Student: The target is a RelE/ParE family toxin from a type II toxin-antitoxin system: MPTFKKEALRLSEWVVKEHPDFFKDLDKISTNNLGIFYKKKQKIKQNPLRFKHLSGGPNCYREAITDNIRLVYYVKSNVIWLLTIGRHNDAYKNYVKRLHSLREKLE

The starting binder is a nanobody: EVQLVESGGGLVQPGGSLTLSCAASGFISSISHMAWYRQAPGKKRELVAAITSSGKTAYMDSVKGRFTISRDNAKNSVYLQMNSLRAEDTAVYYCARSGFLSGGSESWGQGTLVTVSS

Folding the sequences together gives this model.
């Protein structure tokens, strides 16, 4: 009887939170790409661990918004932290600094 | 502490219209990014529409063209104009603010019930 496993799944809901500078990133992308971001956010919230893992930090992941635009997020416990969204090079350059500052505030 | 108060829900016939309001109060300096979510009985809460601090908007496909999110920064308020309402729009609607400053959790209001029925 998998009652424990089923109840653990019901209690394990993902929560999405954002680094403060992530909102500035959202203001820079086009309205069309903003819509795509929200669709992808919903998919990530359903299963954040299915997407591509980044080697630059533990539990960091990436998702393509378009060919040019990447979303980078960090997973800790049941929380998905949105770190950067932007052009490929900018997103990867900025996420390590934001991850560091985020982890300092969480400590 | 920020409090969010939703209002404007009610009973409406299919094809009808409603305007939902969300007022932010308490120790608030500005509204950053706001969203409307809804939760129908027996279903998970889902995003309906979102608006950035600069006024950019996003909508879920099922409401695009029927719903309009807007904001009035002077009143710390966000609105959802709902047109061409359908039975599947019946839900409790929640206003949400991104919650980094609140220790990383989204702030939610109490919700306002919208019932679309003949």
């Amino acid at each position: 009887m998998p009652t424990f496993k089923k109840e653990a799944l019901r209690l394990s809901e993902w929560v999405v939170k954002e680094h403060p500078d992530f909102f500035k990133d959202l203001d820079k992308i086009s309205t069309n790409n903003l819509g795509i971001f929200y669709k992808k956010k919903q998919k990530i919230k359903q299963n954040p661990l299915r997407f591509k893992h980044l080697s630059g930090g533990p539990n960091c992941y990436r998702e393509a918004i378009t060919d040019n635009i990447r979303l980078v997020y960090y997973v800790k416990s049941n929380v998905i932290w949105l770190l950067t969204i932007g052009r490929h090079n900018d997103a990867y350059k900025n996420y390590v600094k934001r991850l560091h500052s985020l982890r300092e505030k969480l400590e | 502490e920020v409090q969010l108060v939703e209002s404007g829900g009610g009973l409406v016939q299919p094809g009808g219209s409603l305007t939902l309001s969300c007022a932010a109060s308490g120790f608030i300096s500005s509204i950053s990014h706001m969203a409307w979510y809804r939760q129908a009985p027996g279903k998970k809460r889902e995003l309906v529409a979102a608006i950035t601090s600069s006024g950019k908007t996003a909508y879920m496909d099922s409401v695009k063209g029927r719903f309009t999110i807007s904001r009035d920064n002077a009143k710390n308020s966000v609105y959802l104009q709902m047109n061409s309402l359908r039975a599947e729009d019946t839900a409790v609607y929640y206003c949400a603010r991104s919650g980094f400053l609140s220790g990383g959790s989204e702030s939610w209001g109490q919700g306002t019930l919208v019932t679309v029925s003949s």

How does it sit on the toxin?

Tutor: All structures and outcomes here are computational estimates, not measurements. Numbering is sequential along each chain, not by an antibody scheme. In the binder's CDR2, T52, S53 and S54 hydrogen-bond to target D27, and K56 to the target backbone at D27 and I29. Binder L47, A50 and A58 lie against target Y38, while binder H33 and S98 rest on target F23. In CDR3, F100 covers target P20, W81 and K105.

Student: The first round changes binder S to G at position 105, where serine grazes target K17. Would it bind better or worse than the parent, our best design so far?

Tutor: About the same, by prediction, so the parent stays. Glycine brushes target V15 and K17, and binder A58 leaves target Y38. The serine side chain seems to offer little here.

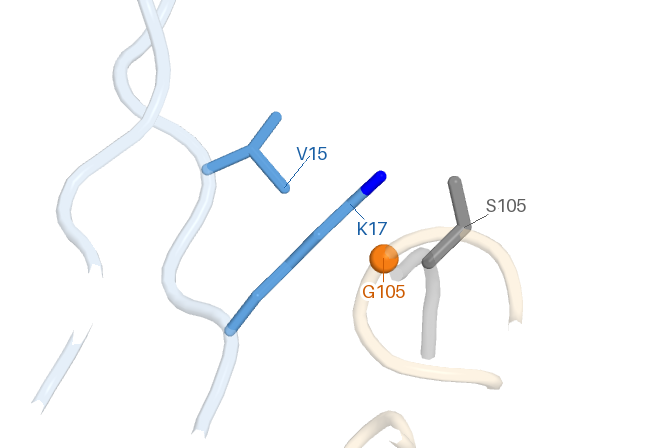
S to G at position 105 near target V15 and K17, with the old side chain gray, the new residue orange and target residues blue. Dashes in these pictures mark polar contacts in a single prediction; the text follows the consensus of the predictions, so the two can differ.

Student: Binder K56 bonds to the target backbone. Does K to T at position 56 strengthen or weaken the complex?

Tutor: It is predicted to weaken it and is dropped. No reliable pose emerges, so I can only infer that threonine lacks the reach or charge to engage that backbone.

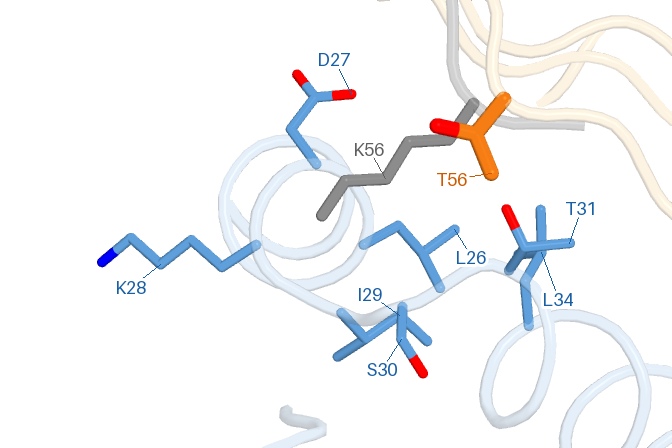
K to T at position 56, with target L26 through T31 and L34.

Student: Binder S98 rests on target F23. Does S to H at position 98 leave binding intact?

Tutor: Yes, predicted binding is essentially untouched, and the parent stays. Histidine only skims target F23 and K41, so its ring apparently finds no useful grip.

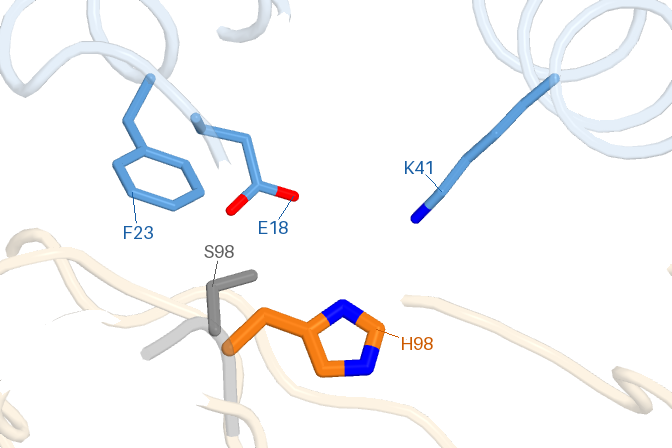
S to H at position 98, with target E18, F23 and K41.

Student: Next come H to E at position 33 and F to S at position 100. The histidine touches target F23 and bonds to its backbone, while the phenylalanine covers target P20, W81 and K105. Does the pair enhance binding?

Tutor: Yes, it enhances predicted binding and becomes the parent. The pose shifts. Binder E33 hydrogen-bonds to target Y38 and forms a salt bridge with K41, despite lying against the like-charged E18. Binder S100 makes only faint contact, but L101 settles on target W81, G99 pairs with the backbone of target E18, and E106 bridges to target K45. These gains may outweigh binder S53 losing target D27 and S98 losing target F23, though neither mutation can take sole credit.

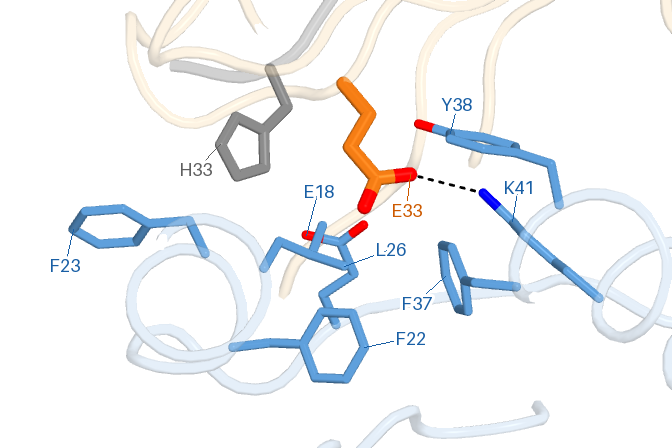
H to E at position 33, with target residues including E18, F23, Y38 and K41.

Student: Binder A50 lies against target Y38, and T52 against target L34. With A to W at position 50 and T to Y at position 52, would binding be better or worse?

Tutor: Far worse in the prediction, so neither is kept. The binder cannot be placed with confidence. Two large rings may crowd a surface where small residues fit closely.

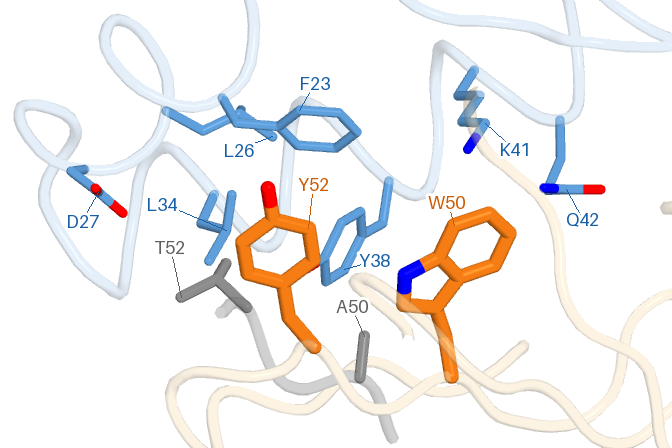
A to W at position 50 and T to Y at position 52, with target residues including D27, L34 and Y38.

Student: Now take K to M at position 56 with S to A at position 105. The lysine bonds to the backbone of target D27 and I29, and the serine grazes target K17. Does this strengthen or weaken the complex?

Tutor: It greatly weakens the modelled complex, and the parent stays. There is no trustworthy pose to inspect. Methionine is long but lacks lysine's charged, hydrogen-bonding tip, a plausible cause, although the alanine may contribute.

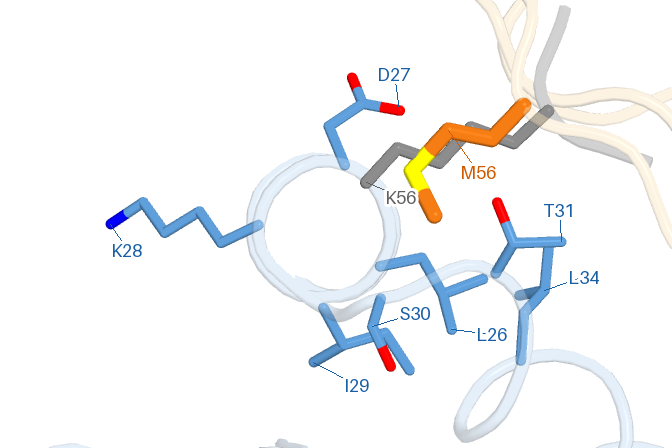
K to M at position 56, with target L26 through T31 and L34.

Student: Binder E33 contacts target E18, Y38 and K41, and binder S54 bonds to target D27. Do E to H at position 33 and S to G at position 54 leave binding intact?

Tutor: Yes, and predicted binding improves, so both carry forward. The restored histidine now hydrogen-bonds to target E18 and Y38 and nestles against L26. Binder G54 holds target D27 through its backbone, S53 regains its own bond there, and Y37 meets target Q42. Replacing charge repulsion with a hydrogen bond could help, but the two mutations' effects cannot be separated.

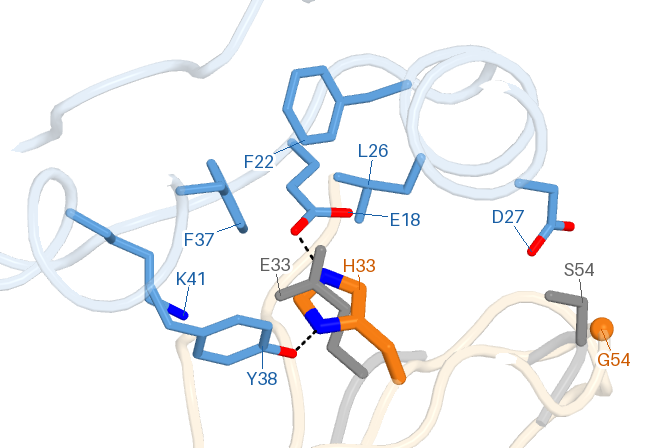
E to H at position 33 and S to G at position 54, with target residues including E18, L26, D27 and Y38.

Student: Binder L101 sits on target P20, W81 and K105. Does L to F at position 101 enhance binding?

Tutor: No, computed binding is about the same, and leucine stays. Phenylalanine also reaches target L102 and L106 and makes a backbone bond with E18, while binder Y37 loses target Q42. A wider local contact need not improve the whole interface.

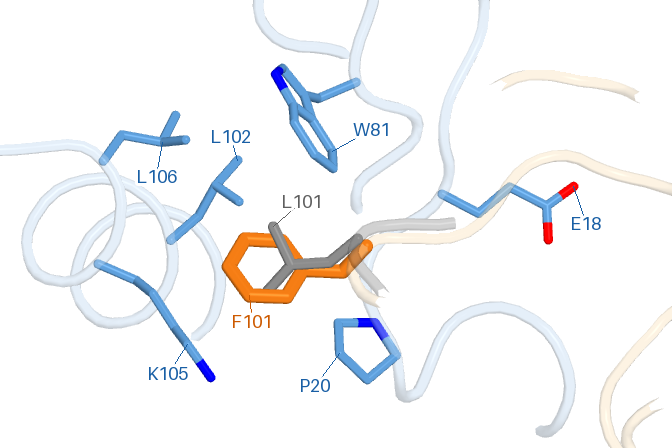
L to F at position 101, with target E18, P20, W81, L102, K105 and L106.

Student: Binder S29 has no steady target contact, and S98 just brushes target E18. Would S to F at position 29 with S to G at position 98 bind better or worse than the parent?

Tutor: Worse, by prediction, so both are dropped. Neither position gains a contact, while binder G99 loses its backbone bond to target E18 and Y37 leaves target Q42. Glycine might loosen CDR3, but an indirect effect of the phenylalanine is also possible.

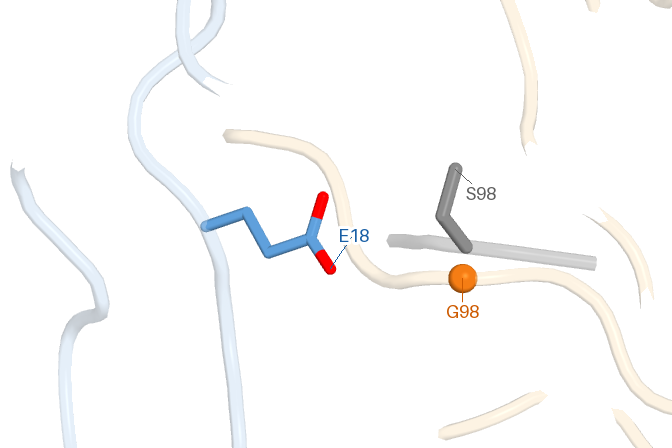
S to G at position 98, with target E18.

Student: Binder T52 and S53 both bond to target D27, and T52 touches target L34. Do T to R at position 52 and S to Y at position 53 strengthen or weaken the complex?

Tutor: They are expected to weaken it severely and are discarded. No dependable pose is found. Arginine might seem a natural partner for aspartate, but this turn probably lacks room for the bulky pair.

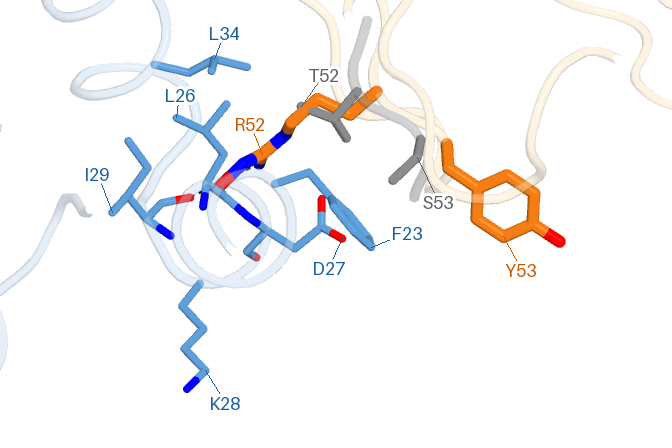
T to R at position 52 and S to Y at position 53, with target residues including F23, D27 and L34.

Student: The backbone of binder G54 bonds to target D27. Does G to P at position 54 leave binding intact?

Tutor: No, it impairs predicted binding, so glycine stays. Proline touches target D27 but has no backbone NH to donate. Binder H33 also trades its bonds with target E18 and Y38 for one with D27, suggesting that the disturbance spreads.

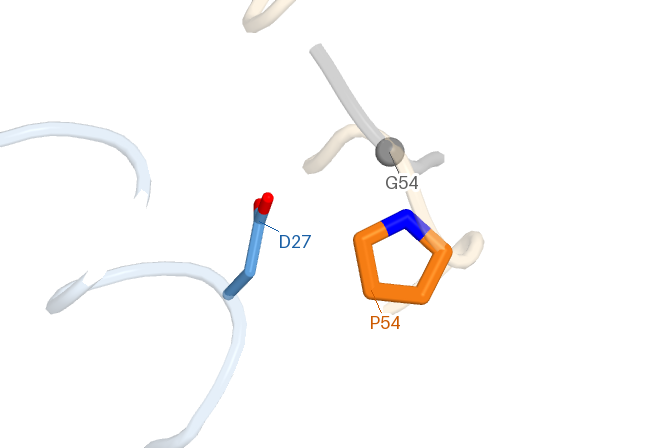
G to P at position 54, with target D27.

Student: Binder K56 lies along target D27, I29, T31 and L34, bonding to the I29 backbone, while binder S105 skims target V15 and K17. Do K to N at position 56 and S to I at position 105 enhance binding?

Tutor: No, they reduce modelled binding, and the parent stays. Asparagine bonds to target T31 and the backbone of L26 and I29, while isoleucine hardly reaches target K17. Binder E106 loses a salt bridge with target K41. The new bonds apparently cannot cover the losses, though either mutation could be responsible.

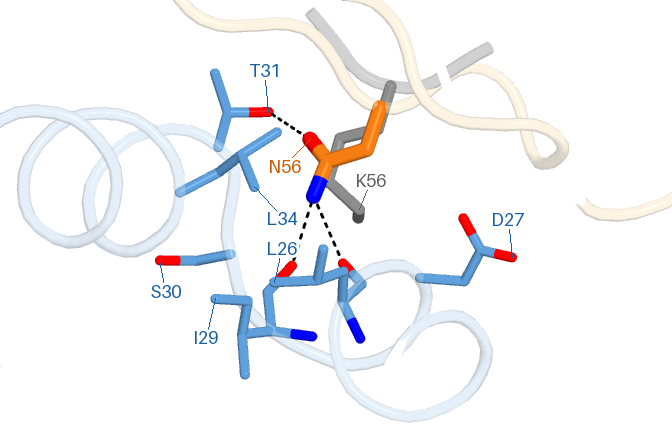
K to N at position 56, with target L26, D27, I29, S30, T31 and L34.

Student: Binder S105 still skims target V15 and K17. Would S to G at position 105 bind better or worse than the present parent?

Tutor: Better, in the prediction, and it is kept. Glycine lightly touches target V15, V16 and K17, and neighbouring binder E106 gains a backbone-to-backbone bond with target V16. Glycine may let the loop align with that strand. The same mutation is neutral in the starting design, so its value seems to depend on the surrounding pose.

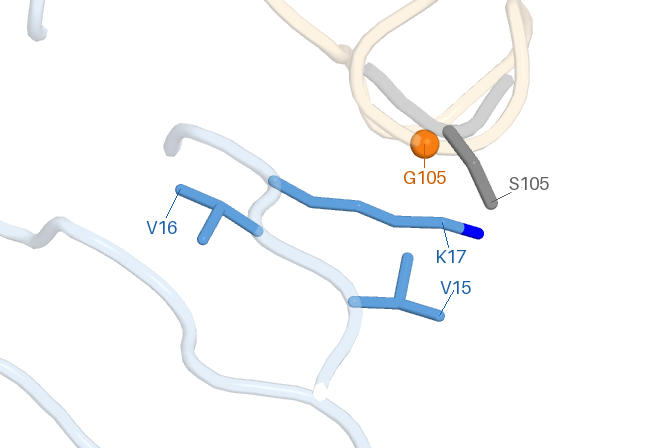
S to G at position 105, with target V15, V16 and K17.

Student: Binder K56 lies against target D27, I29 and L34 and bonds to the I29 backbone. Does K to A at position 56 strengthen or weaken the complex?

Tutor: It sharply weakens the predicted complex, so lysine stays. Alanine scarcely reaches target T31 and L34. Binder H33 also loses its packing against target Y38, and E106 its bond to target V16. This suggests that lysine steadies the wider interface.

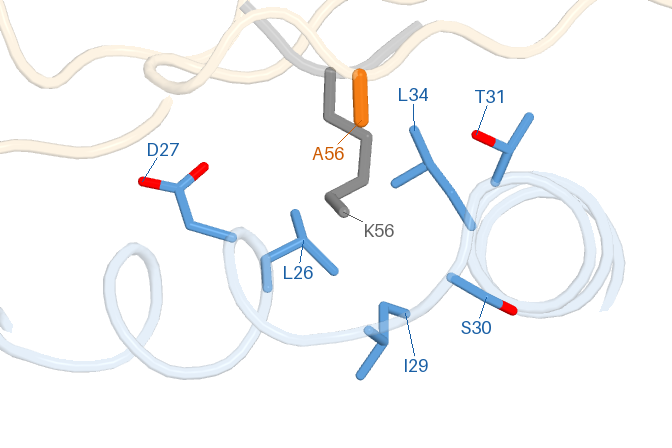
K to A at position 56, with target L26, D27, I29, S30, T31 and L34.

Student: Binder T57 grazes target T31 and L34, and binder S100 grazes target K17 and E18. Do T to A at position 57 and S to F at position 100 leave binding intact?

Tutor: No, computed binding is badly impaired, and neither is kept. Alanine's contacts resemble threonine's, but phenylalanine settles on target P20, and binder H33 abandons target E18 and Y38 for F23. The ring may pull the binder toward its starting arrangement, although this round does not isolate it.

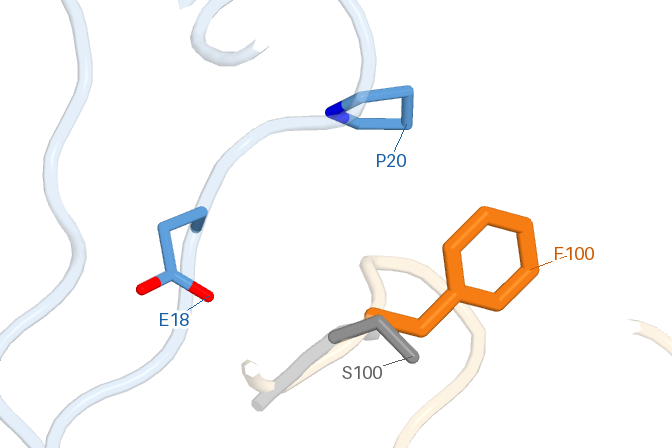
S to F at position 100, with target E18 and P20.

Student: Binder S53 hydrogen-bonds to target D27. Does S to N at position 53 enhance binding?

Tutor: Yes, it enhances predicted binding and joins the parent. Asparagine only brushes target D27, so its own contacts do not explain the gain. Elsewhere, binder H33 packs against target F23 in place of E18, binder S98 also meets F23, and G103 bonds to target K17. A small resettling may be responsible.

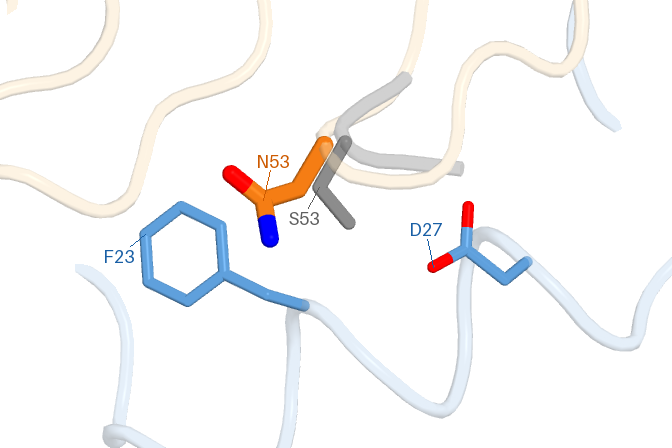
S to N at position 53, with target F23 and D27.

Student: Which design is best overall?

Tutor: The one with S to N at position 53, S to G at position 54, F to S at position 100 and S to G at position 105. It has a confidently modelled interface and is predicted to bind far better than the start: EVQLVESGGGLVQPGGSLTLSCAASGFISSISHMAWYRQAPGKKRELVAAITNGGKTAYMDSVKGRFTISRDNAKNSVYLQMNSLRAEDTAVYYCARSGSLSGGGESWGQGTLVTVSS

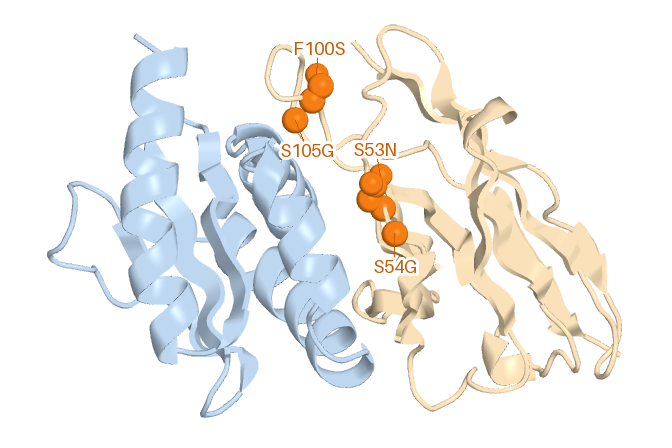
The final complex, with the target pale blue, the binder pale orange and side chains that differ from the start as orange spheres.

Student: What does this target want from a binder?

Tutor: The predictions favor lysine at binder position 56, long enough to lie along the target and bond to its backbone at D27 and I29. Every variant replacing it fares worse. They favor a compact CDR2, with A50 against target Y38, T52 and the G54 backbone holding target D27, and asparagine at 53. Binder H33 suits a place between target E18 and Y38, bonding to both.

In CDR3, they favor a small residue at 100, leucine or phenylalanine at 101 against target W81, and glycine at 105. Beside it, acidic E106 meets the backbone of target V16 and the charges of target K41 and K45. They argue against paired bulky residues among binder positions 50, 52 and 53, proline at 54 and, less certainly, glycine at 98 or phenylalanine at 100.